The starting design was a 70-residue helical minibinder that lay with its first helix against the target, neutral protease 2 homolog MGYG_00813 from Arthroderma gypseum.

Target sequence: TSIDMQSCSNRQELQALTAALRASAQLSSMAAQAVQQNQEKYMEYFKDPQYAQTVQSRFQSVAQESSSTSGGGTTYHCTDLMNGCEQGVLAYTLPSQNEVFNCPIYYSDLPPLSNECHAQDQATTTLHELTHNPAVQEPFCEDNGYGYERATALSAEKAVQNADSYALFANGKFLPMSSMLVTQD

Starting binder sequence: MLGPEKQLKLFVKFLIFKGELDSGVDVDDMTKFLLKKYEEEKEENPDEKIFNGKFLKKLVEEYKKEKENQ

The predicted pose of the binder on its target:
């Protein structure tokens, strides 16, 4: 991605986003391997082996996009430049423009990376938003369901196009762990 | 994801921000035009990804032509 330096003039926000992109690259790279190496987890989230290559390719593309702060096909803003944030919104994307924007609660309410199953963090929120960008992989993802319960209830066709299914799969790579910490936002 | 009207409004505001639309454009008027076209397309093609850049670019050009003829 290309970090927009004007919207990222705040040092703490720039440092948070840079760290989130680095973690997103690592999580996505590991998730791409897990698509093949953890068939049980793949089936839990994506349901149908026919989509395994599509899912693996999307994780590889997110890892590549996350691995640069001055390249790729997306632009990442640290702030709500378009005044689009609403209550409970962590970030948003303009898919037609390959532009991503963090909201204030991305910084105030999320840890950089959580060790808890299905928990939200800055790394997996950034991973989630990058899946909404056609420059990462077409067709871009939509929001068919948030959180573990809704994401894992989706059909294969809906799950392969669901941004949060990728974020949850990448964050819960150790597990099937307890779902007691699943939250809906 | 933001709802479709809000997504289209932010798209219009972003085009103004980057200089692809004149800053004098009526954001609400353009958003209503785009939303009407979105709803028509979704009814005809419910599985189509309407927020793709190719579709929206086409609609932007249609709006500009209508404003030039008024």
């Amino acid at each position: 991605t290309s970090i927009d330096m004007q919207s990222c003039s705040n040092r703490q926000e720039l440092q948070a986003l840079t760290a989130a992109l680095r973690a997103s690259a690592q999580l996505s790279s590991m998730a791409a391997q897990a698509v093949q190496q953890n068939q049980e987890k793949y089936m839990e989230y994506f349901k149908d082996p026919q989509y395994a290559q599509t899912v693996q390719s999307r994780f590889q593309s997110v890892a590549q996009e996350s691995s640069s702060t001055s390249g790729g096909g997306t632009t990442y803003h640290c702030t709500d430049l378009m005044n689009g944030c609403e209550q409970g919104v962590l970030a948003y994307t303009l898919p037609s423009q390959n532009e991503v924007f963090n909201c204030p609660i991305y910084y105030s309410d999320l840890p950089p990376l959580s060790n808890e199953c299905h928990a939200q963090d800055q790394a997996t929120t950034t991973l989630h938003e990058l899946t909404h960008n056609p420059a990462v992989q077409e067709p871009f993802c939509e929001d068919n369901g948030y959180g573990y319960e809704r994401a894992t209830a989706l059909s294969a066709e809906k799950a392969v196009q669901n941004a949060d299914s990728y974020a949850l799969f990448a964050n819960g790579k150790f597990l099937p762990m307890s779902s007691m910490l699943v939250t809906q936002d | 994801m933001l709802g479709p009207e809000k997504q289209l409004k932010l798209f219009v505001k972003f085009l103004i921000f980057k200089g692809e639309l004149d800053s004098g454009v009526d954001v609400d008027d353009m958003t209503k035009f785009l939303l009407k076209k979105y709803e028509e397309e979704k009814e005809e093609n419910p599985d189509e990804k309407i927020f793709n850049g190719k579709f929206l670019k086409k609609l932007v050009e249609e709006y500009k032509k209508e404003k030039e003829n008024q």

Every gain, loss and neutral result described here, like every structure, was a computational estimate rather than a measurement.

Along the binder's first helix, L10 rested against target M82, G84 and Y92, and F14 sat among target M82, L94, Q97, E99 and F101. Around them, binder K6 formed a salt bridge with target E86, while Q7, K13 and K18 made hydrogen bonds to the target. At the binder's N terminus, M1 lay against target P95, H132 and D143. The loop before the third helix gave another foothold, with binder K49 reaching target P139, F140, E142 and Q161, and binder F51 pairing its backbone with that of target S96.

The first variant, G53→A/K57→N, was predicted to boost binding. Both positions lay in the binder's third helix. Glycine had only grazed target S96, whereas alanine settled against it, and position 57 had no lasting contact before or after. The added methyl group may have filled a small gap and steadied the helix, although the two substitutions were not tested apart. Both were carried forward in the new running best.

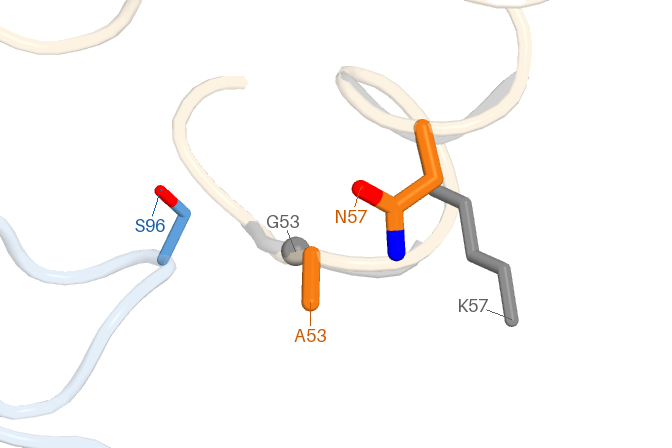
G53→A/K57→N is shown near target S96, with old side chains in gray, new ones in orange and the target in blue. Dashes in these pictures mark polar contacts in a single prediction; a bond that most other predictions lack is treated as absent in the text.

A53→I diminished predicted binding. Isoleucine still lay against target S96, but the hydrogen bonds from binder K18 to target Q97 and from binder K49 to target Q161 disappeared. A β-branched side chain is less comfortable in a helix than alanine, and its bulk close to the backbone may have shifted how the binder sat. Alanine stayed.

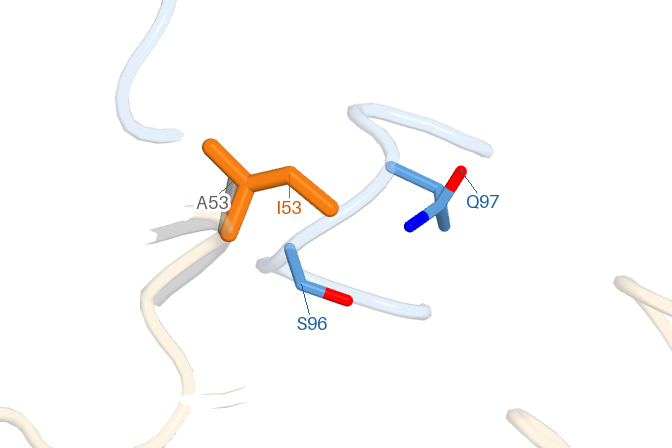
A53→I is shown beside target S96 and Q97.

The pair F17→V/A53→H was also expected to diminish binding and was dropped. In the first helix, binder F17 had covered target L81 and M82, and the shorter valine reached only M82. Histidine at binder position 53 merely brushed target S96 and Q97, giving up alanine's closer fit. Either loss could have mattered, as could an accompanying shift of binder M1 away from target P95 and H132.

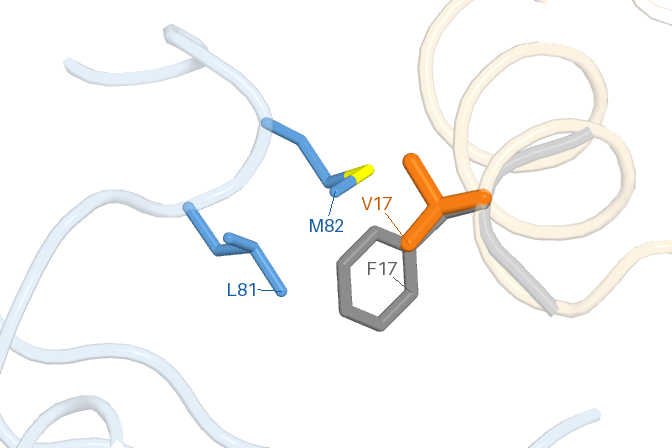
F17→V is shown with target L81 and M82.

With M1→I/K6→Q, modelled binding diminished slightly, so the running best stood. At the N terminus, isoleucine lay against target D143 and Y146 instead of P95 and H132, and the backbone hydrogen bond to D143 was lost. Glutamine in the first helix bonded to the backbone of target G84 but, being uncharged, could not replace the salt bridge to E86. The new contacts perhaps made up for part of what was surrendered.

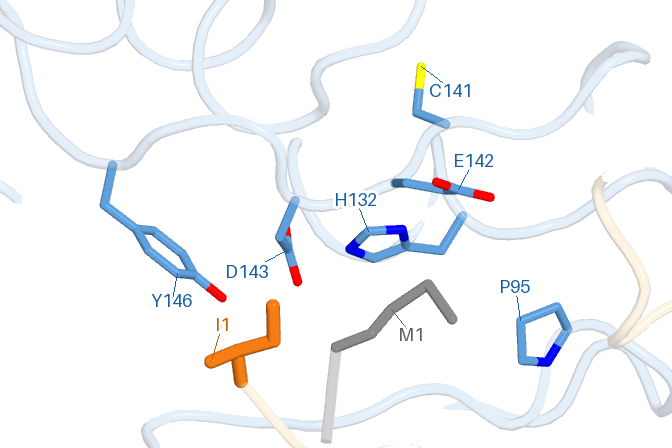
M1→I is shown among target P95, H132, D143 and Y146.

F17→Y/E44→K/F51→L left predicted binding about the same and was not kept. Tyrosine covered target L81 and M82 as phenylalanine had, and position 44, in the binder's second helix, made no persistent contact with either charge. In the loop, leucine only skimmed target S96 and F140, without the backbone hydrogen bond to S96. Gains elsewhere, including binder M1 against target F140, may have balanced the losses.

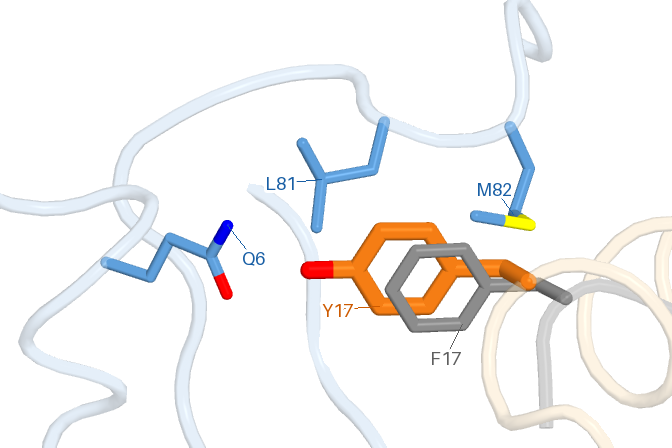
F17→Y is shown with the target's Q6, L81 and M82.

A53→S made no appreciable difference to computed binding. Serine sat against target S96 much as alanine did, and its hydroxyl found no hydrogen bond across the interface. The two small side chains appeared to do the same job, and the running best kept alanine.

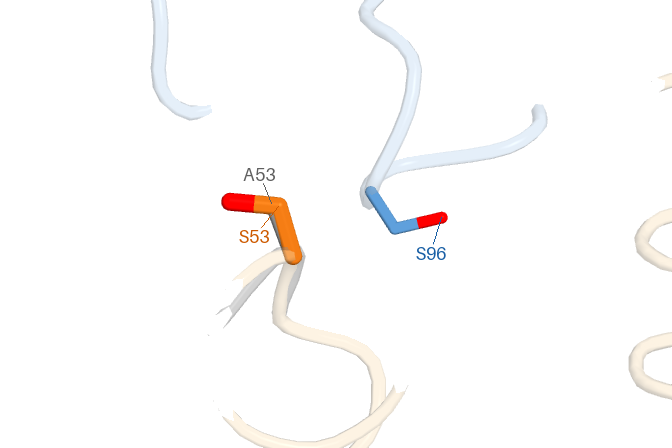
A53→S is shown next to target S96.

F14→Y was predicted to diminish binding. The new hydroxyl on the first helix formed a hydrogen bond with target E99, but the ring lost touch with target F101. Binder F11 and K18 also let go of target Q97, and the loop's backbone bond to target S96 broke. Making room for the hydroxyl probably displaced the ring, at a price the new bond did not repay, and phenylalanine was retained.

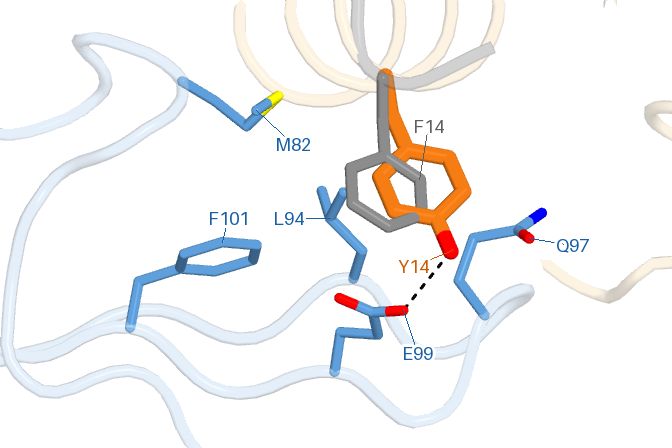
F14→Y is shown among target M82, L94, Q97, E99 and F101.

For L10→M/F17→Y, predicted binding was essentially unchanged. Methionine kept leucine's contacts with target M82 and G84 while exchanging Y92 for N83, and tyrosine again lay over target L81 and M82. Both first-helix positions seemed to accept a side chain of similar character, but neither substitution was carried forward.

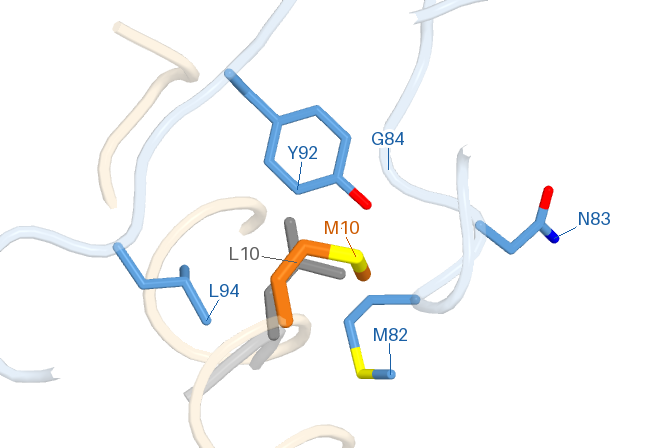
L10→M is shown with target M82, N83, G84, Y92 and L94.

F14→M/F51→E/L56→Y sharply diminished modelled binding and was discarded. Methionine reached the same target residues as binder F14 had. Glutamate in the loop lost the backbone bond to target S96, and tyrosine in the third helix lost leucine's faint contact with that serine. Binder M1 also moved from target P95 and H132 to A91, H128 and E129. With several parts of the interface disturbed together, no single substitution could be blamed.

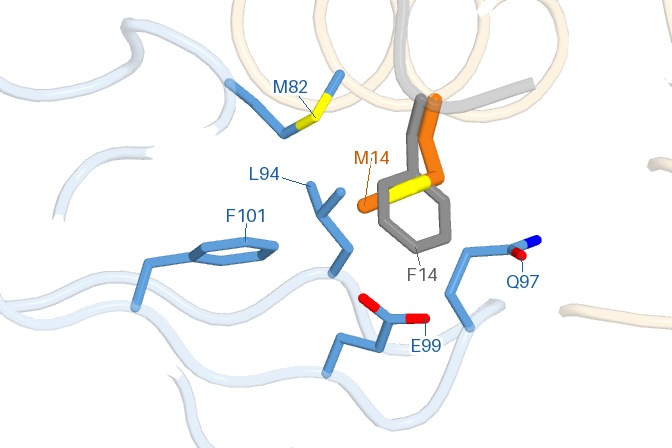
F14→M is shown against target M82, L94, Q97, E99 and F101.

The single substitution F14→L was predicted to diminish binding greatly. Leucine held on to target M82 and Q97 but no longer met L94, E99 or F101, and binder Q7 lost its hydrogen bond to the backbone of target T93. Hydrophobicity alone was apparently not enough, since a short, branched side chain could not span the surface that the flat ring covered. The running best was unaltered.

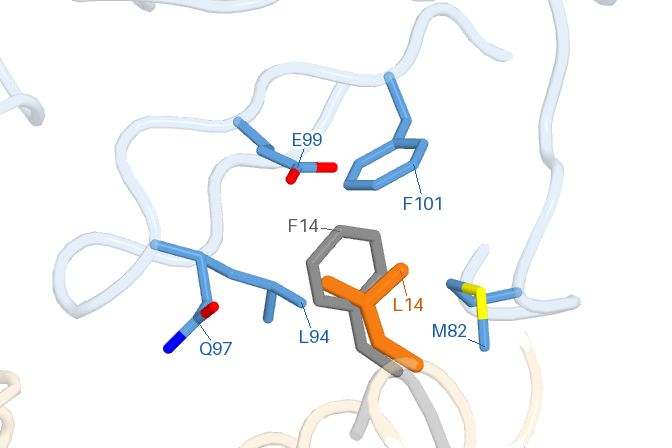
F14→L is shown with target M82, L94, Q97, E99 and F101.

On its own, F14→M diminished computed binding and was set aside as well. Methionine reached target M82, L94, E99 and F101 but not Q97, and binder F51 and A53 lost their hold on target S96. Its length may explain why it fared better than leucine, though a flexible chain is an imperfect stand-in for a rigid ring. The milder loss than with F14→M/F51→E/L56→Y suggested that one or both companion substitutions had added to the damage there.

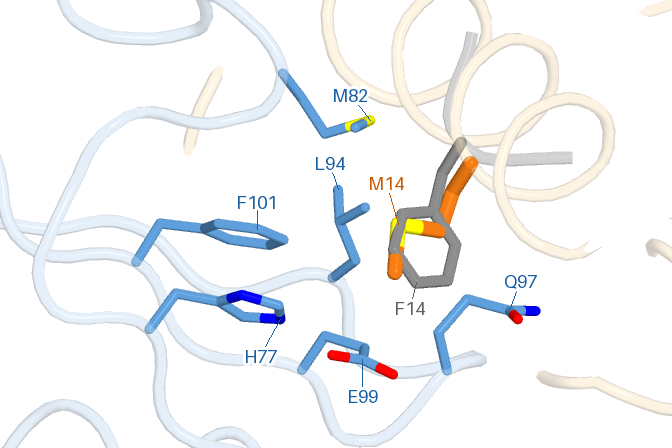
F14→M is shown among target H77, M82, L94, Q97, E99 and F101.

Predicted binding held level with K13→I. In the running best, this first-helix lysine had only glancing contact with target M82 and N83. Isoleucine leaned more fully on M82, as suits two nonpolar side chains, but binder F11 slipped off target Q97. The trade seemed even, and lysine stayed.

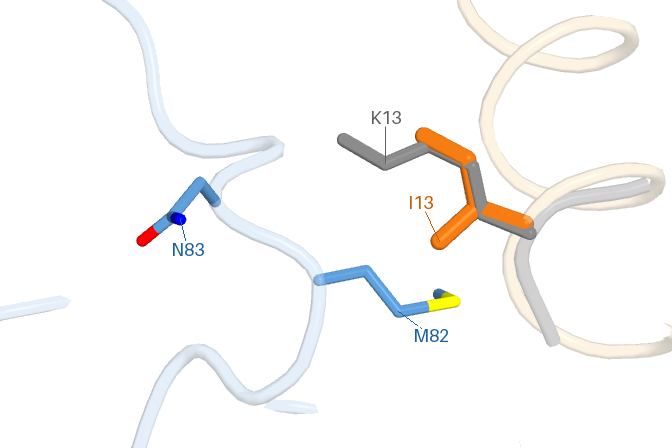
K13→I is shown beside target M82 and N83.

K49→R was likewise neutral for modelled binding and was not adopted. From the binder's loop, arginine reproduced lysine's contacts with target P139 and F140, its salt bridge to E142 and its hydrogen bonds to Q161 and the F140 backbone. Nearby, binder F51 lost its backbone bond to target S96 with no evident net cost.

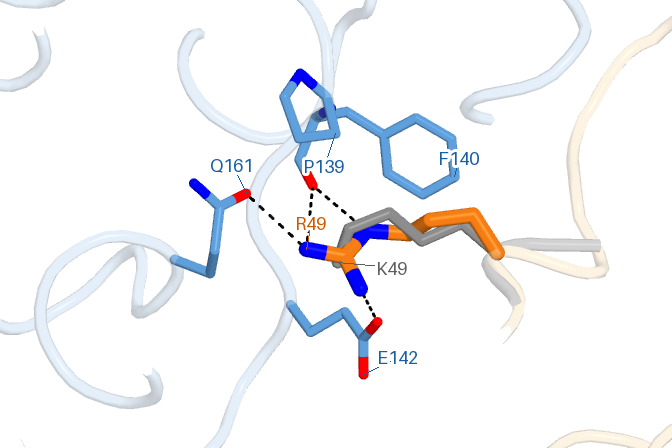
K49→R is shown with target P139, F140, E142 and Q161.

K49→Q was predicted to boost binding slightly and entered the running best. Glutamine still lay against target P139 and F140 and bonded to the F140 backbone. It replaced the salt bridge to target E142 with a hydrogen bond and gave up Q161. A positive charge therefore seemed unnecessary here. The contacts did not explain the small gain, although a neutral amide may be cheaper to withdraw from water than lysine or arginine.

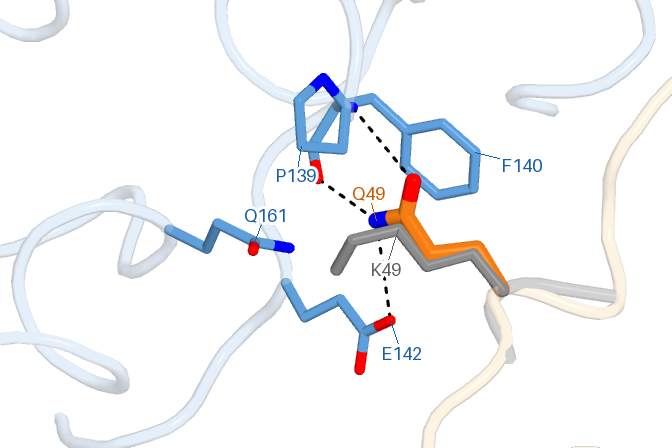
K49→Q is shown with target P139, F140, E142 and Q161.

L15→Q neither boosted nor diminished predicted binding noticeably. This first-helix leucine had scarcely reached target Q97, and glutamine formed a hydrogen bond with it. Meanwhile, binder K13 lost its bond to the backbone of target M82 and the N-terminal contacts shifted, which may have cancelled any benefit. Leucine was kept.

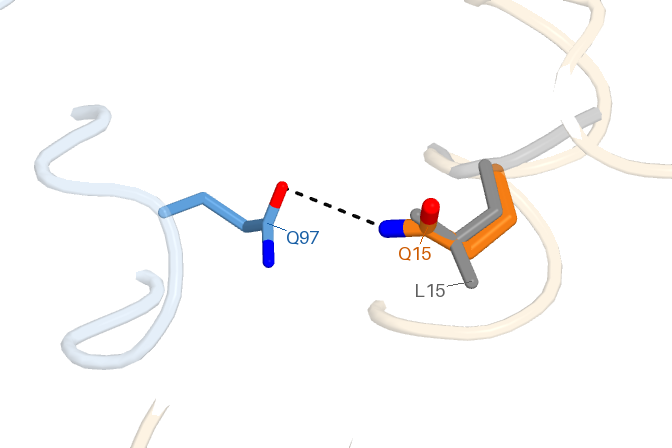
L15→Q is shown next to target Q97.

With M1→L/Q7→H, expected binding again stayed about where it was. Leucine preserved the N-terminal contacts with target P95 and H132 and the backbone bond to D143, adding T93 but losing the bond to Y146. Histidine in the first helix traded glutamine's hydrogen bond to the target T93 backbone for contact with P95. That bond looked replaceable, at least in this pairing, though neither substitution was taken up.

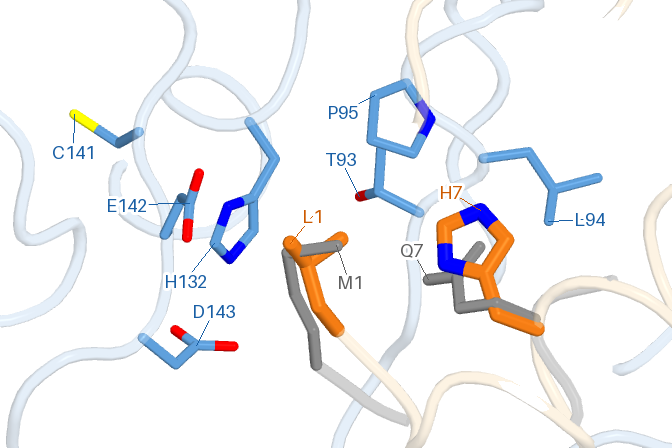
M1→L/Q7→H is shown among target T93, P95, H132 and D143.

F17→E/I50→L/F51→L boosted predicted binding, and all three substitutions joined the running best. Binder F17 had by then been resting on target L81, and glutamate lay against M82 instead, with no salt bridge. In the loop, position 50 had no stable target contact before or after, and L51 maintained the backbone pairing with target S96. These modest changes did not account for the gain or reveal which substitution supplied it.

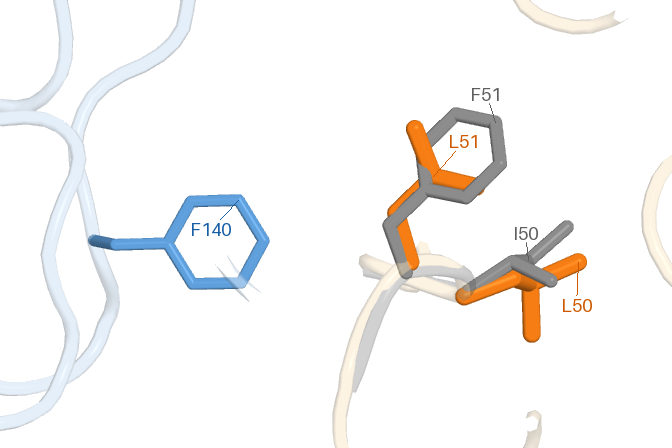
I50→L/F51→L is shown near target F140.

A53→Y had little effect on computed binding and was not retained. In this background alanine only grazed target S96, and tyrosine made similarly light contact with S96 and Q97. Binder L56 moved against target S96, while binder K18 lost its bond to target Q97. The tolerance of so large a ring suggested that isoleucine's earlier penalty reflected its shape or the surrounding sequence more than size alone.

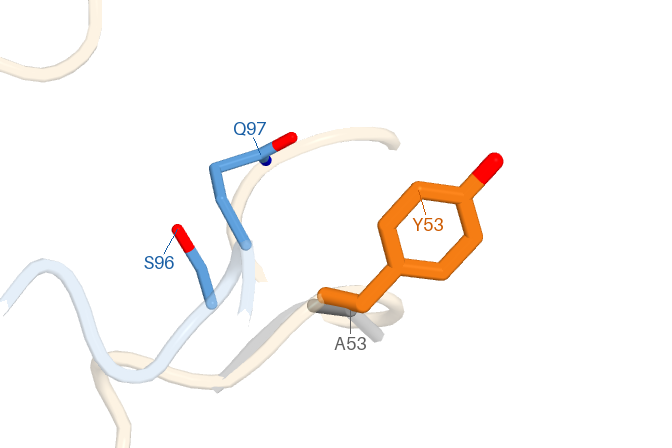
A53→Y is shown beside target S96 and Q97.

The best design overall carried F17→E/K49→Q/I50→L/F51→L/G53→A/K57→N. Together these were predicted to boost binding greatly over the start, and the interface was modelled with confidence.

Final binder sequence: MLGPEKQLKLFVKFLIEKGELDSGVDVDDMTKFLLKKYEEEKEENPDEQLLNAKFLNKLVEEYKKEKENQ

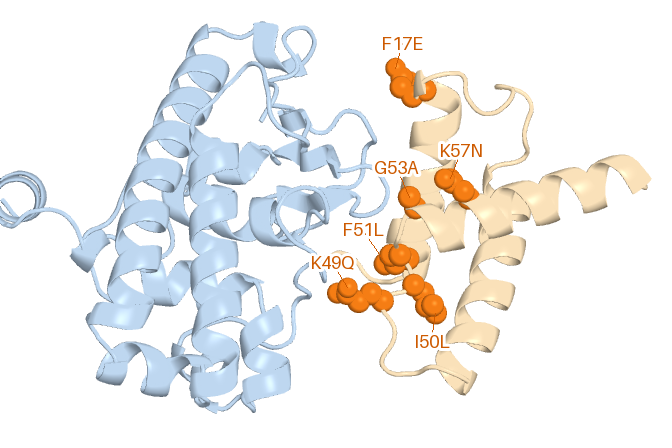
The whole final complex is shown with the target in pale blue, the binder in pale orange and the side chains that differ from the start as orange spheres.

The predictions favored, above all, phenylalanine at binder position 14, spread across target M82, L94, Q97, E99 and F101. Around it, they were compatible with leucine or methionine at position 10 against target M82 and G84, and with methionine or leucine at position 1 against target P95 and H132. The best design also kept binder L2 against target V89 and Y92, K6 paired with target E86, and F11 and K18 on target Q97.

In the binder's loop, the predictions slightly preferred neutral glutamine at position 49, facing target F140 and E142, while phenylalanine or leucine at 51 could support the backbone pairing with target S96. Alanine or serine suited binder position 53, and position 17 did not need a ring when glutamate came with the two loop leucines. The predictions argued against tyrosine, methionine and especially leucine at binder position 14, and against isoleucine at 53. They also disfavored F17→V/A53→H, F51→E/L56→Y alongside F14→M and, mildly, M1→I/K6→Q, though only as combinations.